The target was a DUF4142 domain-containing protein from Pseudomonadota.

Target sequence: MKHSIRNVALSIAVFLSMASGMASAGVLNDATIFSIFDQANMADITTARIGIKKAHSKEVRELAQMVVADHEAVQHMGRELATKLGVTPLPPDNDKSVENLAKAIANLDGKNGAEFDKAYLLYEIGFHQSVIDAIKGALLPAIKDDQFKALMTKVLPGFEHHLAATKVAAKKLGIQVM

Starting binder sequence: MTQKEFYERLDEAELRIVNGDEEVDLETLEEIFANLDVPPPKEPEKRFKRGEALYYLFWERAHANQ

The predicted pose of the binder on its target:
Amino acid sequence: MKHSIRNVALSIAVFLSMASGMASAGVLNDATIFSIFDQANMADITTARIGIKKAHSKEVRELAQMVVADHEAVQHMGRELATKLGVTPLPPDNDKSVENLAKAIANLDGKNGAEFDKAYLLYEIGFHQSVIDAIKGALLPAIKDDQFKALMTKVLPGFEHHLAATKVAAKKLGIQVM
Amino acid sequence: MTQKEFYERLDEAELRIVNGDEEVDLETLEEIFANLDVPPPKEPEKRFKRGEALYYLFWERAHANQ
């Protein structure tokens, strides 16, 4: 009980750190939002590829496969649109997303078996919640180009679907989530 | 190199690191950086944890957009 509560509390702290890093990016314009979106997709693709390699359960492996495929597709859409609009993505000032990803990967690489599955699912829940909150609360309101706003609106349900599917996988494996 | 070509090489580099061993040797990282046409990291280490290698890879992505 206390050990499980402490593990959940650690995952929440990682979640809040990621959300704070994205939310505190300073001035948001279309170039920085393209960069934030590309990096968010890259982070989930990278961790889900590790998930495919190290998953203990079929539930985690199948979830990770879906996450890679879907996020590669939407990352490609974002990159194509930035090129079409002549926008070069530019990381926001004080961008901590790369450092946070490296810490997440180190945590996942340090775990195996059922402990890997648990760490992966808790990371995915926290990461997707953070990204959904950022899209709704910061990114969509700040996007100026109508085509980019339409793209972000179009892809948001996919992030929500991934969060829901991740929570279903966690419940099926007996993992308590917040 | 075009932005599209840079992204393709970046994606190939990420895949090579993720699909490889949990440790990456310096020679492999230097090859990856050469393919991106960016200088290799100036690190004394001969081997890197996968997360460290990806940190340097994605850090160079941020600089390439300056």

All structures and changes in binding described here were computed, and none was checked by experiment.

The first mutant was G20W, with the starting binder as the reference, meaning the best design so far. G20 lay in a loop, its backbone hydrogen-bonded to target K53. The mutant ranked far lower. It could not be placed reliably on the target, perhaps because the loop needed a backbone shape that glycine adopts more easily than tryptophan.

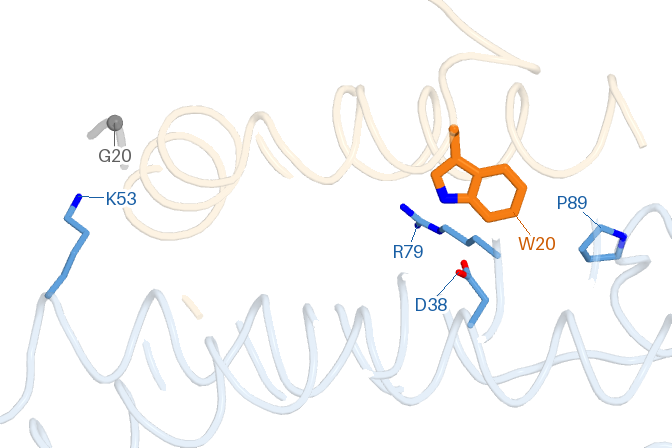
G20W laid onto the reference pose with target D38, K53, R79 and P89, showing the old side chain in gray, the new in orange and target residues in blue. Each close-up shows one of several predicted models, with close polar atoms joined by dashes; the text counts only contacts that most of the models share.

F58L replaced a ring in the binder's third helix that rested against target M42, V98 and L101. The modelled interaction became much weaker, and no dependable binding mode emerged. Leucine kept the hydrophobic character, so the ring's shape probably mattered.

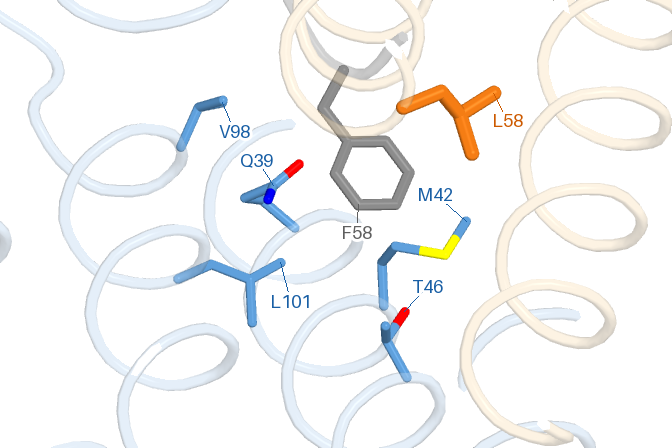
F58L overlaid on the reference pose, near target M42, V98 and L101.

V18D altered a first-helix valine that touched target R49 and made a backbone hydrogen bond to target K53. It was predicted to be strongly deleterious, leaving the binder's placement uncertain. Despite the positive charges nearby, the site seemed to need a nonpolar side chain.

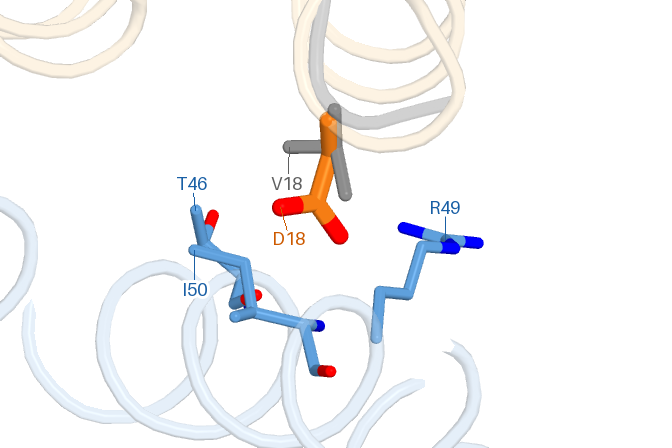
V18D overlaid on the reference pose, with target T46, R49 and I50.

G51Y added a ring where the third helix only grazed target A102, I105 and D109. This mutant scored far below the reference and had no credible docked structure. There was probably too little room for tyrosine.

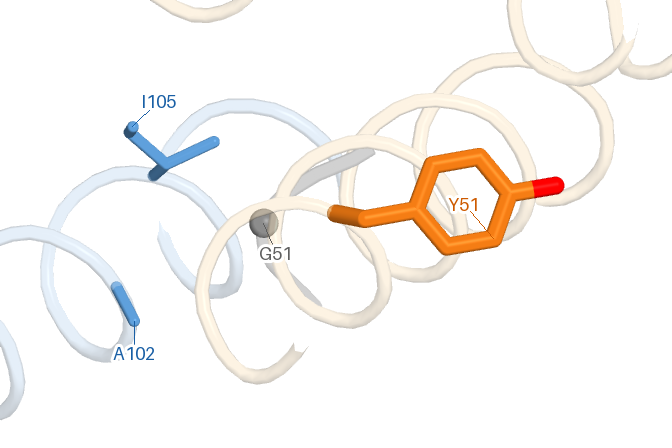
G51Y overlaid on the reference pose, with target A102 and I105.

F58R put a long, charged side chain in place of the ring contacting target M42, V98 and L101. It was predicted to bind much more weakly. Its position on the target was unresolved, plausibly because charge suited this nonpolar patch poorly.

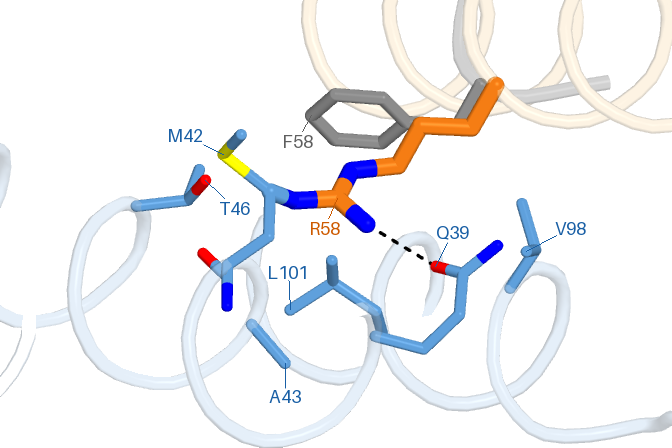
F58R among target residues including M42, V98 and L101.

F58H offered the same target patch of M42, V98 and L101 a smaller, polar ring. It ranked higher and became the reference. H58 lay against target T46 and L101 and hydrogen-bonded to T46, while binder E22 lost its close contact with target D109. Histidine may have succeeded by keeping a flat ring, which leucine and arginine lacked, while adding a partner for the threonine hydroxyl.

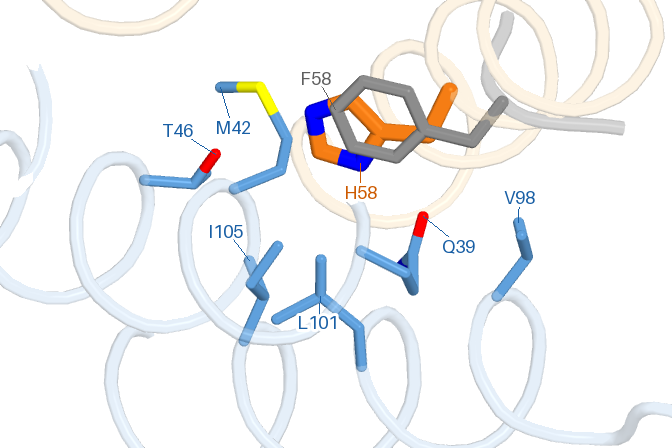
F58H with target M42, T46, V98 and L101.

A62H, made on the F58H background, enlarged a third-helix alanine that brushed target Q39, P91 and V98. The modelled interaction weakened greatly. H62 settled against target P91, but binder H58 traded its contacts with target T46 for target M42, and binder R61 lost M42. The added bulk apparently disturbed its neighbors.

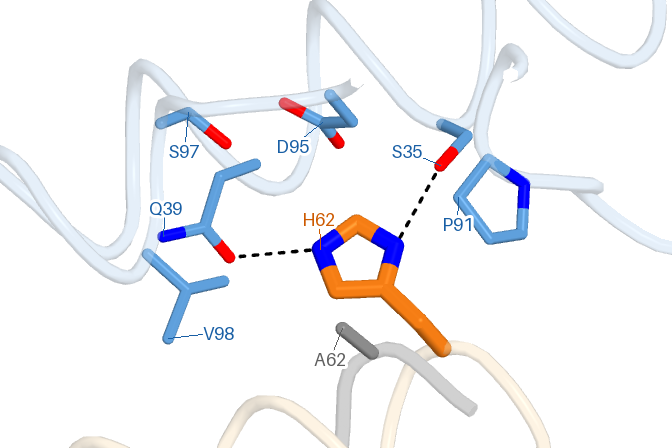
A62H with target Q39, P91 and V98.

N19K changed a first-helix residue whose backbone hydrogen-bonded to target K53. The mutant ranked far lower, with no trustworthy model of the complex. Repulsion between the two lysines was a possible cause.

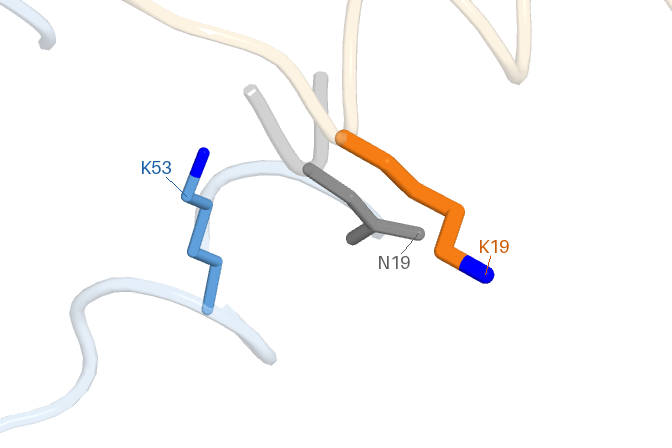
N19K beside target K53.

R50N removed a third-helix arginine that formed a salt bridge with target D109 but also sat near the like charge of target K53. The mutation was predicted to be highly deleterious, and the binder found no convincing placement. Losing the salt bridge likely outweighed any relief from repulsion.

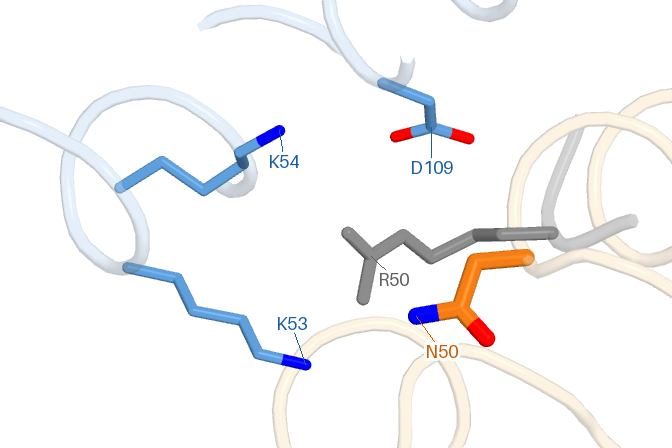
R50N with target K53, K54 and D109.

E14Q neutralized a first-helix glutamate that touched and hydrogen-bonded to target T46 and formed a salt bridge with target R49. It scored far below the reference. In a shifted pose, Q14 kept the hydrogen bond and reached target M42 but lost the salt bridge. Binder H58 left target T46 for M42 and V98, binder Y55 lost target A102, and binder Q3 gained a hydrogen bond to target T83. The charge may have helped hold the earlier arrangement.

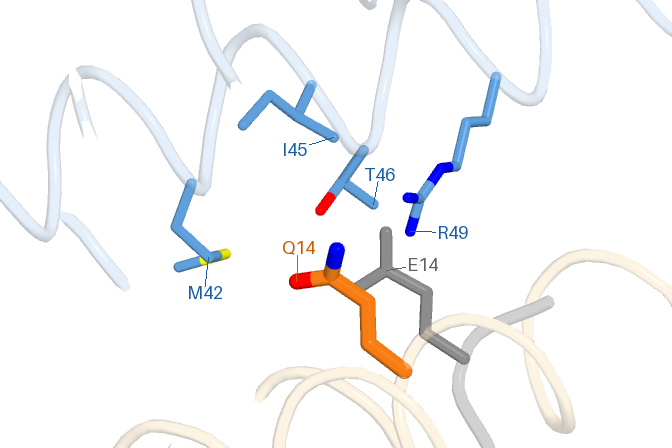
E14Q with target M42, T46 and R49.

R61K exchanged one positive side chain for another in the third helix. R61 had a salt bridge with target D38, a hydrogen bond to Q39 and contact with M42, and lay near the like-charged target R79. Predicted binding was much weaker, and the complex could not be modelled with confidence. Lysine perhaps retained the repulsion without reproducing arginine's hydrogen bonds.

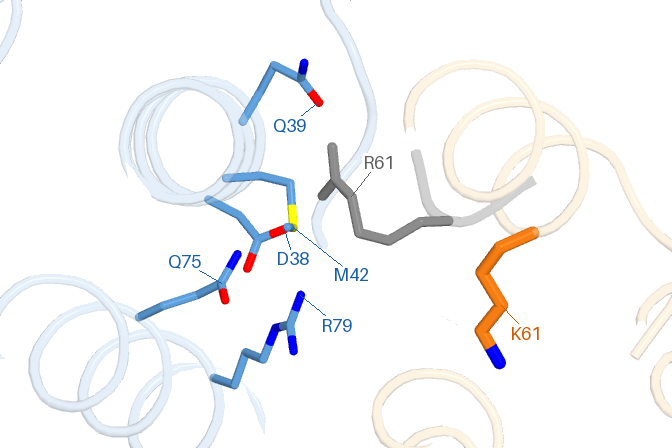
R61K overlaid on the reference pose, with target D38, Q39, M42 and R79.

R61I made the same position, next to target D38, Q39, M42 and R79, short and nonpolar. The modelled interaction grew stronger, and F58H/R61I became the reference. I61 had no lasting target contact, but the pose shifted. Binder Q3 hydrogen-bonded to target T83, binder V18 met target T46, and binder E22 regained target D109, while binder E14 lost target T46 and R49. Removing the charge near R79, which lysine had kept, may have allowed a better overall fit.

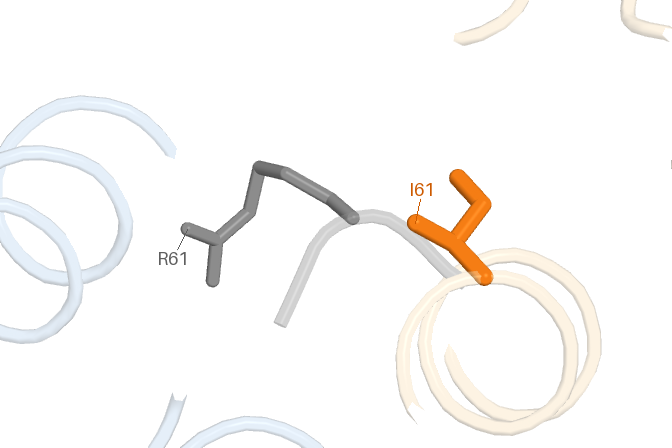
R61I with the old binder laid onto the new pose, where no target residue was close enough to draw.

A62E placed an acid where alanine now only skimmed target P91. It ranked far below the new reference. E62 pressed against P91 and came near target D95, suggesting charge repulsion. Together with A62H, this pointed to a preference for a small residue.

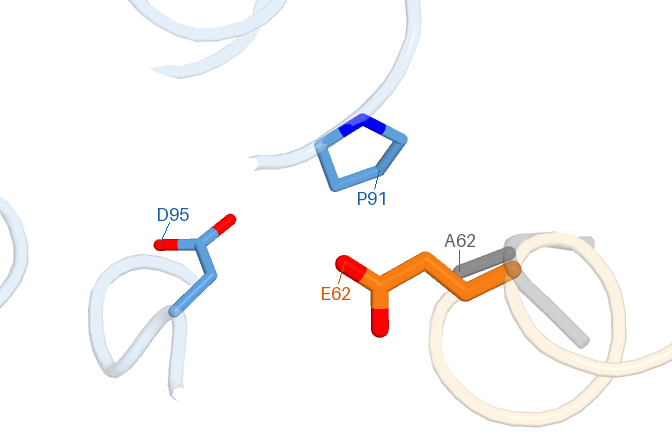
A62E with target P91 and D95.

Y55W enlarged a third-helix ring lying against target V98 and E99. The mutant was predicted to bind far more weakly. W55 touched the same residues, so the contacts did not explain the loss.

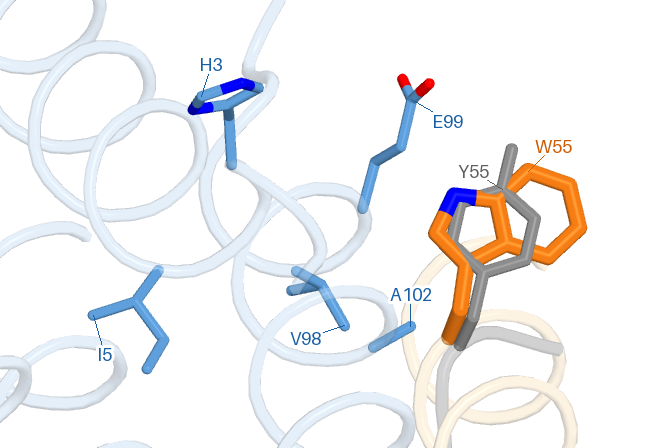
Y55W near target V98, E99 and A102.

L15E introduced an acid at a first-helix leucine that leaned on target R49. It was predicted to be strongly deleterious. E15 still touched R49 but formed no salt bridge, and the pose moved. Binder V18, E22 and R50 lost contact with target T46, D109 and I50, respectively. New contacts from binder G20, R50 and L54 to target K53, D109 and I105 evidently did not compensate. As with V18D, nonpolar contact with the arginine seemed preferable to an opposite charge.

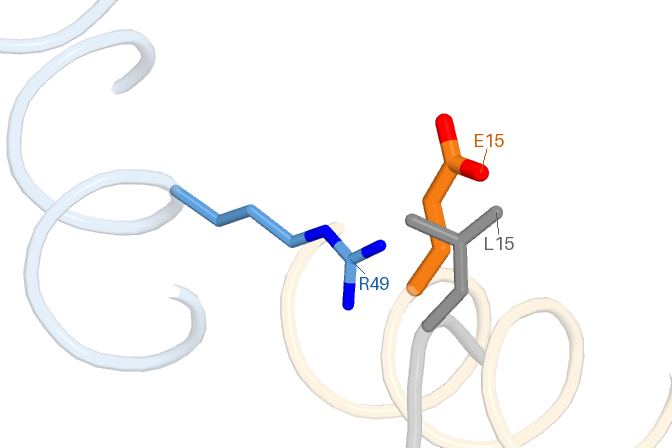
L15E beside target R49.

Q3L replaced the first-helix glutamine that hydrogen-bonded to target T83. The modelled interaction became much weaker. L3 only grazed T83, although binder G20 recovered its backbone hydrogen bond to target K53. Leucine's inability to bond with the threonine was the likely cost.

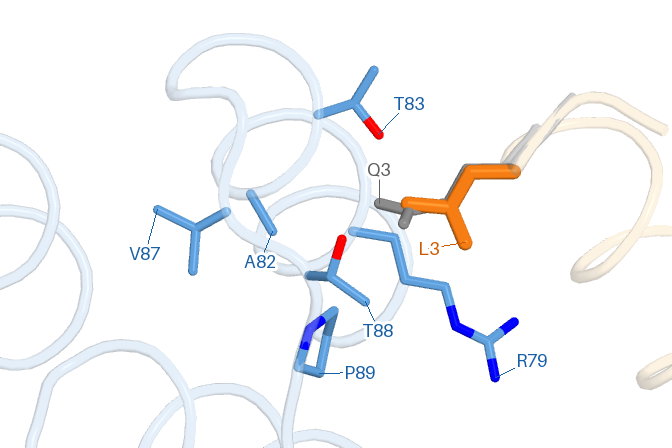
Q3L near target R79, A82 and T83.

L54F put a ring at a third-helix leucine that touched target T46. It was predicted to be about neutral, and the reference was kept. F54 retained T46 and reached target I105, as did binder R50. The backbone hydrogen bond to target K53 passed from binder N19 to V18, while V18 lost target T46 and binder E22 lost its salt bridge with target K54. Gains and losses appeared to cancel.

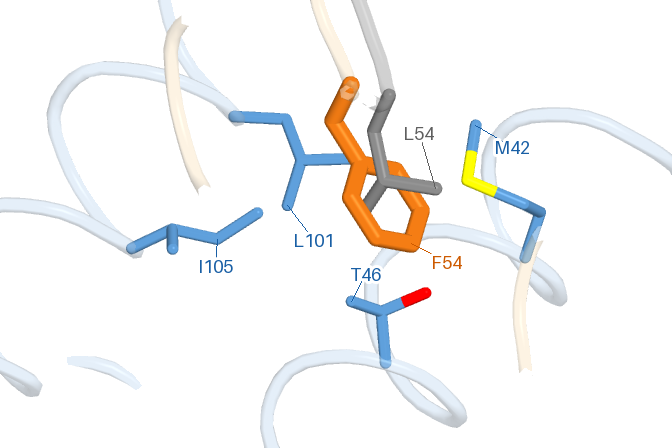
L54F with target M42, T46, L101 and I105.

The best design overall was F58H/R61I, which ranked far above the start and had a confidently predicted interface.

Final binder sequence: MTQKEFYERLDEAELRIVNGDEEVDLETLEEIFANLDVPPPKEPEKRFKRGEALYYLHWEIAHANQ

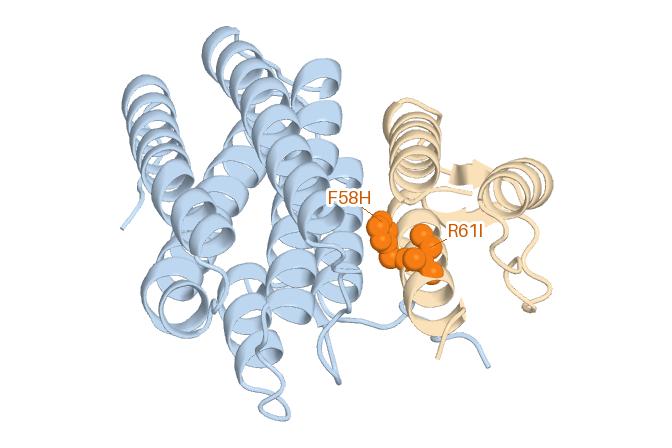
The final complex, with the target in pale blue, the binder in pale orange and the mutated side chains as orange spheres.

The predictions favored a binder that covered the target's helical face with its first and third helices. Binder L15 and V18 supplied nonpolar contact with target R49, and V18 and L54 with target T46; position 54 also tolerated phenylalanine. Tyrosine was preferred to tryptophan at binder position 55, against target V98 and E99. Histidine did best at binder position 58, where it finally rested against target M42 and V98 without its earlier hydrogen bond.

Polar contacts completed the modelled interface: binder Q3 with target T83, the binder N19 backbone with target K53, and binder R50 with target D109. Binder D11 and E22 formed salt bridges with target R79 and K54, though neither was mutated. The predictions favored keeping binder positions 20, 51 and 62 small and placing isoleucine rather than a positive residue at 61. They disfavored acids at binder positions 15 and 18, lysine at 19, and the loss of the ring at 58.